The target is a SUF system NifU family Fe-S cluster assembly protein from a Gammaproteobacteria bacterium.

Target sequence: MSAADTSLTDLYRQTVLSHSRHPHNRRRPQAYDHEAEGHNALCGDKIHVYLRLQDDVLADVAYEASGCAISLASASMMSDAVTGRTVAATRQSIDDFMAGLSGPETGKLEGELAALGGVRDYPSRIRCATLPWQALRAALDAVQETVTTE

Starting nanobody, numbered sequentially along the chain: QVQLQESGGGLVQAGGSLRLSCAASGRTSSILQMGWFRQAPGKEREFVATVSLVKGYTVYADFVKGRFTLSRDNAKNMVYLQMNSLKPEDTAVYYCGATSLSYRGKSESLFQYWGQGTQVTVSS

Folding the sequences together gives this model.
Amino acid sequence: MSAADTSLTDLYRQTVLSHSRHPHNRRRPQAYDHEAEGHNALCGDKIHVYLRLQDDVLADVAYEASGCAISLASASMMSDAVTGRTVAATRQSIDDFMAGLSGPETGKLEGELAALGGVRDYPSRIRCATLPWQALRAALDAVQETVTTE
Amino acid sequence: QVQLQESGGGLVQAGGSLRLSCAASGRTSSILQMGWFRQAPGKEREFVATVSLVKGYTVYADFVKGRFTLSRDNAKNMVYLQMNSLKPEDTAVYYCGATSLSYRGKSESLFQYWGQGTQVTVSS
């Protein structure tokens, strides 16, 4: 392992820790159009994803979650990565993320998501990382329901 | 590891009824939704009905038009599909599916576990 690889590994570890300690967009929103829940029985992780769509764009992506650091960091990074994207681009991002964890190459994970590439070495952690993205896909496939708490 | 076993298929005259059953066994504690899909010869598998085990709501395909009713018995880890007013077009292999996701939708790609299927044949 070169010095450059060691520095990148430290950056990835700090990225995961930051997102797990201070998850972005972790909240129950006042309004949403789509939702889905997901469970991971092996780790006990749970997530509830909420989407608000505007003109085929994910205008808001929020979630409630409990579980391990990997699942929380993945949910946080997911919400950052897909907010503002179209539904079609979001579906491609989901496919790319899943392929990046199932293959031998870390280069398929974009941006901060590369910090999750190490879960490939720990098969039980792959499910922790993928749960938020599977719930996101389910929410995109769900029937639209306009809900508000005014 | 979840195993699904369908039963209740068979041959029935048009206008008749059948009740399909699906038993879930194994690691069922994480299963949040179960449902029925069907596949006719030469066609792709299509959605029939699904029920959320956590929220209780059901979703039906449009072609059902009130003819089928999905119900569950959580104590026995069973779901049932009561099929009434059957038509020759309902002839297919019916598959039970299960998933660790709960959502109000119809997508088969989100179901993780599948049974072997049970044949339903509706004669004219």

The effect of each mutation is inferred from a prediction, so structures and outcomes alike are computed rather than measured.

## Step 1: R104K

Binder R104, in CDR3, rests against target V143, shares a backbone hydrogen bond with it and forms a salt bridge with target E145. Checked in silico, R104K looks like a wash, and the starting design remains the current lead. Lysine keeps both the hydrogen bond and the salt bridge, so either positive side chain seems to serve.

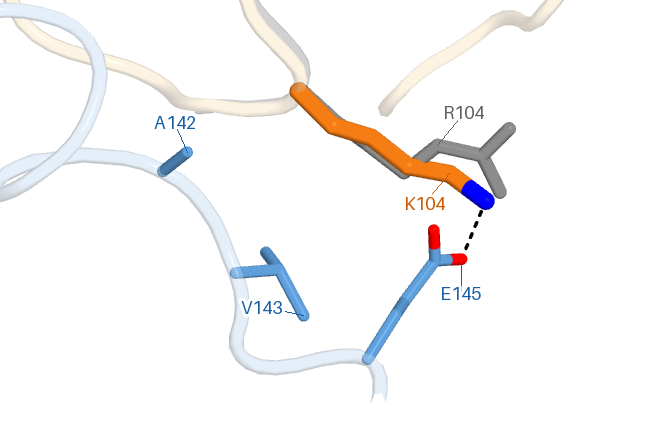
R104K beside target A142, V143 and E145, with the old side chain gray, the new one orange and the target's residues blue. Throughout, dashed lines are the polar contacts of just the one model drawn; the text follows the consensus of the predictions, so the two can differ.

## Step 2: S102E

Binder S102 in CDR3 pairs backbone to backbone with E37, on a target strand. The prediction for S102E is unfavorable, and the mutation is dropped. The hydrogen bond survives, but the glutamate brings a negative charge close to E37, and repulsion is the likely cost.

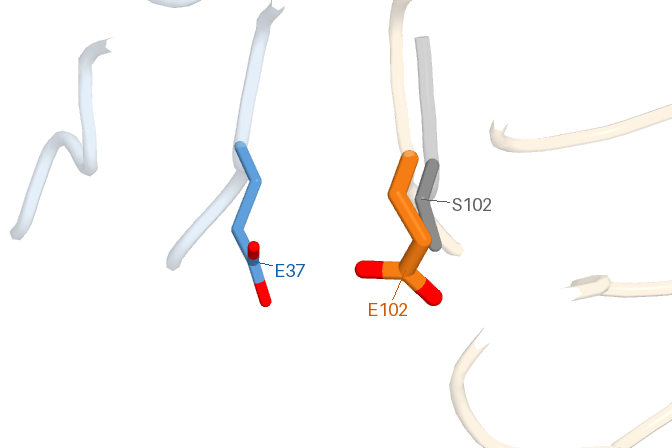
S102E beside target E37.

## Step 3: G105K

Binder G105 in CDR3 only grazes target D141 and A142. For predicted binding, G105K is very harmful, and it is discarded. No reliable binding pose emerges. The loop may need glycine's small size or its unusual backbone freedom here.

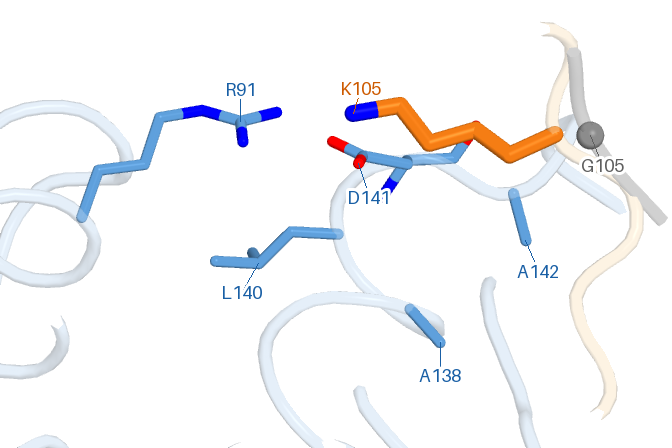
G105K overlaid on the lead's pose, near target A138, D141 and A142.

## Step 4: Y103F

Binder Y103 in CDR3 lies against target A36, A138 and A142. If Y103F is applied, binding is expected to go up, and this variant becomes the current lead.

F103 sits against A138 and D141 on the target helix. Binder K106 and S107 gain hydrogen bonds to D141 that involve the backbone, while R104 loses its backbone bond to target V143 and S107 no longer packs against D141. Removing the hydroxyl probably suits the alanine-rich surface and lets the loop settle differently.

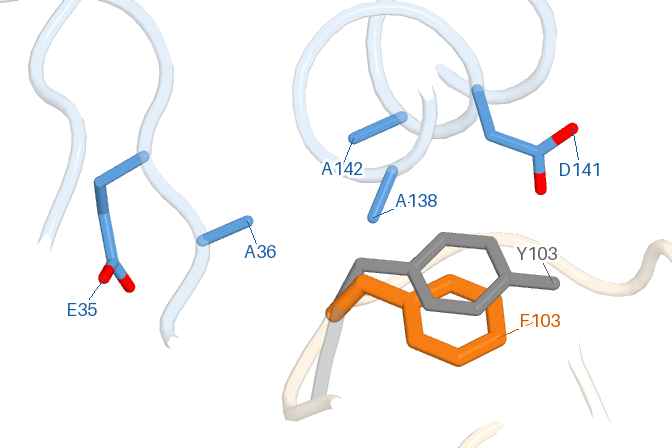
Y103F near target A36, A138, D141 and A142.

## Step 5: Q33N

Binder Q33 in CDR1 has no consistent contact with the target. In silico, Q33N looks like a major downgrade, so glutamine stays. The variant has no dependable pose, and the contacts do not explain why. Q33 may support the nanobody's own loops.

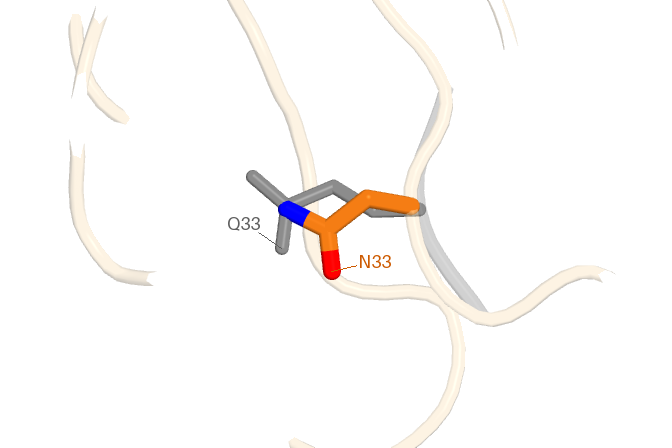
Q33N overlaid on the lead's pose, with no target residue close enough to be drawn.

## Step 6: F103I

Binder F103 touches target A138 and D141. The computed effect of F103I is strongly unfavorable, and the lead is unchanged. The nanobody adopts a different pose, with isoleucine against target G38, L131, Q134 and A135. Since tyrosine and phenylalanine both reach A138, the original arrangement seems to need a flat aromatic ring, which a branched aliphatic side chain cannot replace.

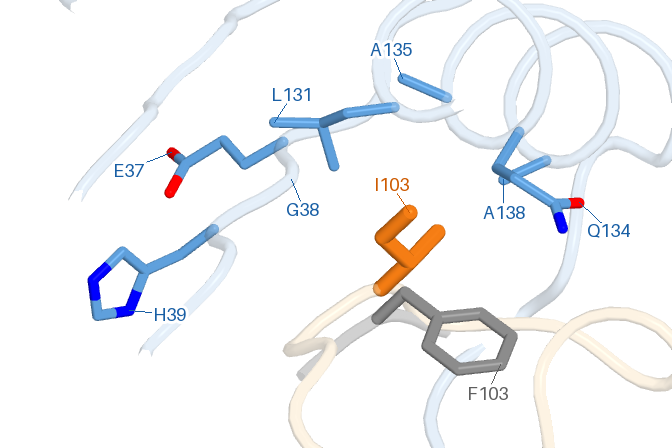
F103I near target G38, L131, Q134 and A135, with the old binder laid onto the variant's pose.

## Step 7: K55G

Binder K55 in CDR2 forms a salt bridge with target E37. For predicted binding, K55G is inconsequential, and the lead keeps its lysine. Glycine makes no lasting target contact, so the bridge apparently adds little. This is common for exposed charge pairs, which compete with water.

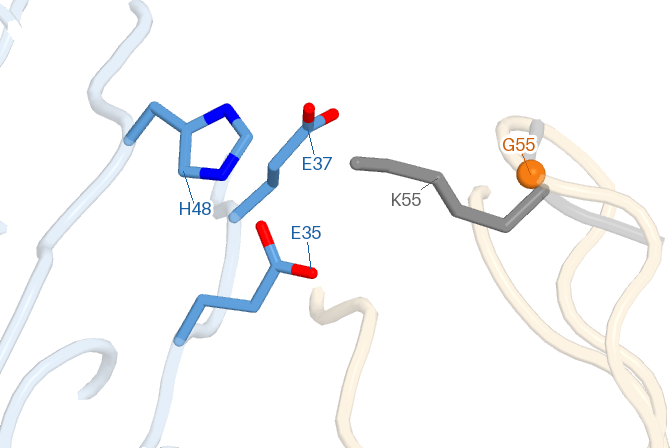
K55G near target E35, E37 and H48.

## Step 8: L32Y

Binder L32 in CDR1 covers target strand residues E37, G38 and H39. With L32Y, binding is expected to go down, so leucine stays. Tyrosine touches the same residues, while binder S30 trades its packing on target A41 for a hydrogen bond to H39. The larger, more polar side chain may fit less well and shift CDR1.

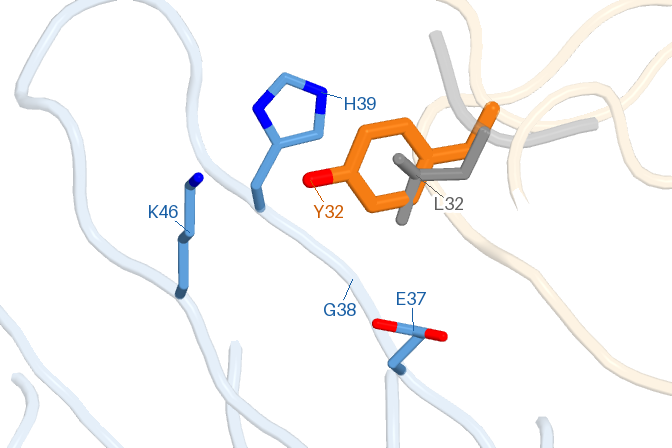
L32Y beside target E37, G38 and H39.

## Step 9: L101G

Binder L101 in CDR3 leans on Q134 of the target helix. Modelled, L101G looks like a severe downgrade and is set aside. The prediction settles on no convincing pose. Glycine removes a hydrophobic contact and loosens the backbone, and either could be responsible.

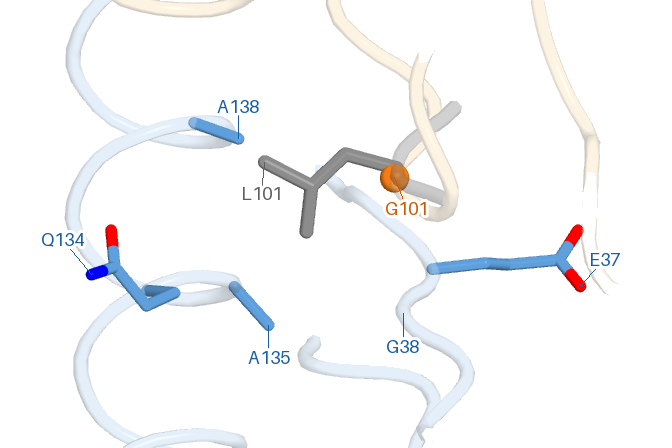
L101G overlaid on the lead's pose, near target G38, Q134, A135 and A138.

## Step 10: L101S

The same binder leucine, in contact with target Q134, now becomes serine. L101S is predicted to be strongly unfavorable, and it is not kept. Again the pose is uncertain. Serine lacks glycine's extra flexibility, so the loss of hydrophobic bulk is the likelier explanation for both results.

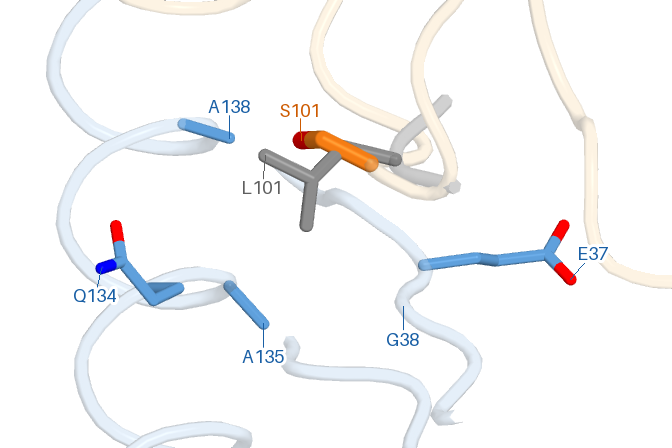
L101S overlaid on the lead's pose, near target G38, Q134, A135 and A138.

## Step 11: L32N

Binder L32 lies across target E37, G38 and H39. For modelled binding, L32N is very harmful, and the lead stands. No trustworthy pose is found. Asparagine resembles leucine in shape but is polar, so this result and L32Y together suggest a preference for a medium-sized nonpolar side chain.

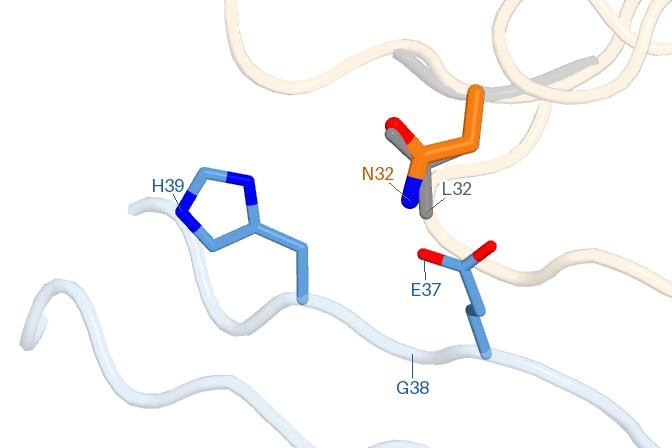
L32N overlaid on the lead's pose, near target E37, G38 and H39.

## Step 12: L110Y

Binder L110 in CDR3 rests on target helix residues R137, A138 and D141. If L110Y is applied, predicted binding goes down, so it is not carried forward.

Tyrosine keeps those contacts and adds hydrogen bonds to D141 and the R137 backbone, while binder F103 gains contact with target A36 and A142. However, binder K106 and S107 lose their bonds to D141, L101 leaves target Q134, and K55 approaches the like-charged target R28. The new bonds probably do not repay this wider disturbance.

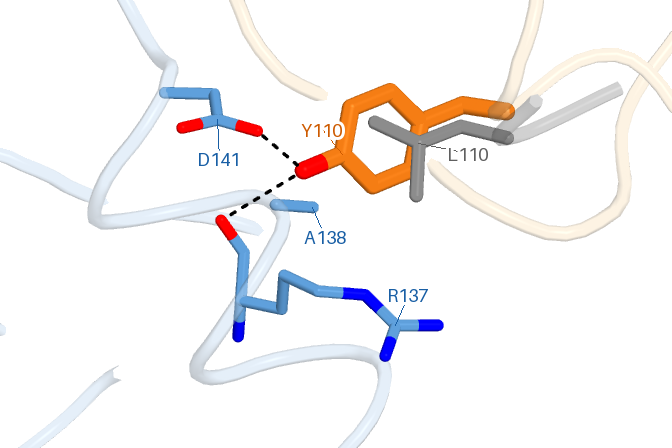
L110Y beside target R137, A138 and D141.

## Step 13: G105E

Binder G105 makes only glancing contact with target D141 and A142. Checked in silico, G105E looks like a large downgrade, and glycine stays. As with lysine, no clear pose appears. Because opposite charges fare equally poorly, crowding or backbone strain is a better explanation than the sign of the charge.

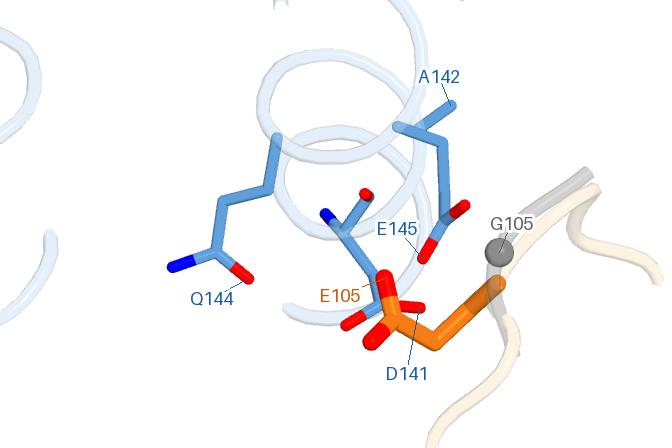
G105E overlaid on the lead's pose, near target D141, A142, Q144 and E145.

## Step 14: L101F

Binder L101 packs against target Q134. The prediction for L101F is favorable, and it joins Y103F in the current lead. The ring reaches G38 on the target strand and L131, Q134, A135 and A138 on the helix, although binder L110 loses contact with target R137. Phenylalanine appears to fill a hollow that leucine only partly occupies and that glycine and serine would leave empty.

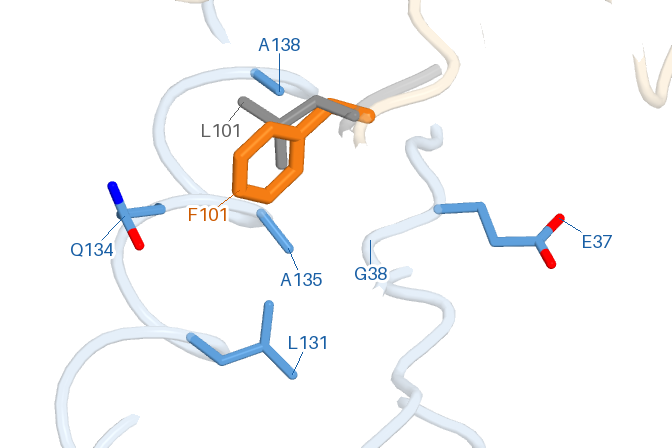
L101F among target G38, L131, Q134, A135 and A138.

## Step 15: Y57F

Binder Y57 in CDR2 just brushes target E35. For predicted binding, Y57F is beneficial, and it is added to the lead. F57 has no persistent target contact, so the contacts leave this gain unexplained.

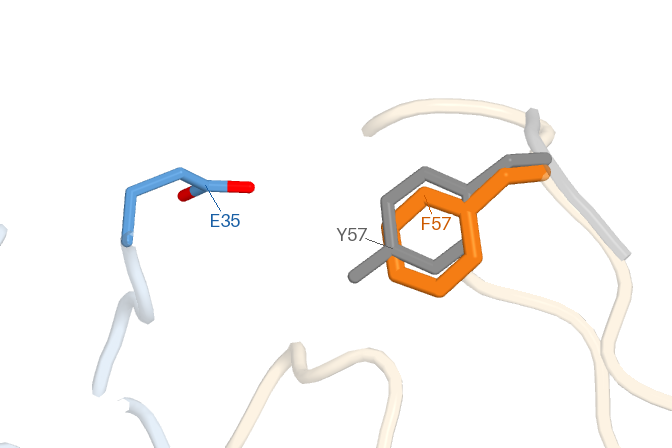
Y57F near target E35.

## The resulting design

The best design is Y57F+L101F+Y103F. It has a confidently modelled interface and is predicted to bind far better than the starting nanobody.

Final sequence: QVQLQESGGGLVQAGGSLRLSCAASGRTSSILQMGWFRQAPGKEREFVATVSLVKGFTVYADFVKGRFTLSRDNAKNMVYLQMNSLKPEDTAVYYCGATSFSFRGKSESLFQYWGQGTQVTVSS

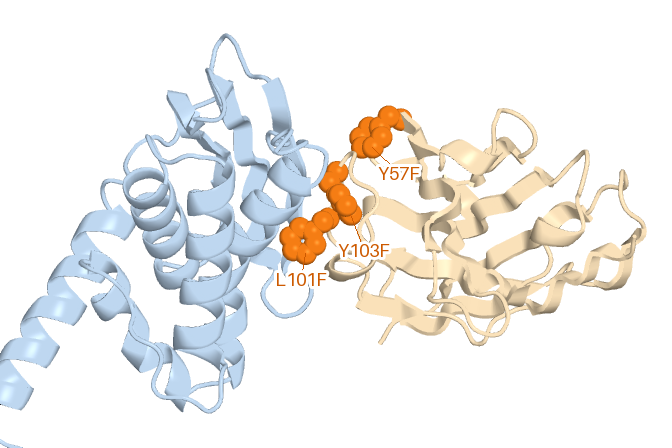
The whole final complex, with the target pale blue, the binder pale orange and the side chains that differ from the start as orange spheres.

## What the target wants

The predictions favor a binder that pairs with the target strand and packs against the neighboring helix. Binder S100 and S102 make backbone hydrogen bonds with target H39 and E37, respectively, while binder K106 and S107 bond to target D141. Phenylalanine is the preferred side chain among those tried at binder positions 101, between strand and helix, and 103, against target A138 and D141. It is also favored over tyrosine at 57, for unclear reasons.

The predictions also favor keeping binder L32 on the strand, L110 on the helix, G105 in the loop and Q33 despite its lack of contacts. Binder 104 accepts arginine or lysine, and the salt bridge from K55, which reaches target E35 in the final model, appeared dispensable when tested. The changes to avoid are a negative charge at binder 102, small residues at 101, isoleucine at 103, long charged side chains at 105, asparagine at 32 or 33, and tyrosine at 32 or 110.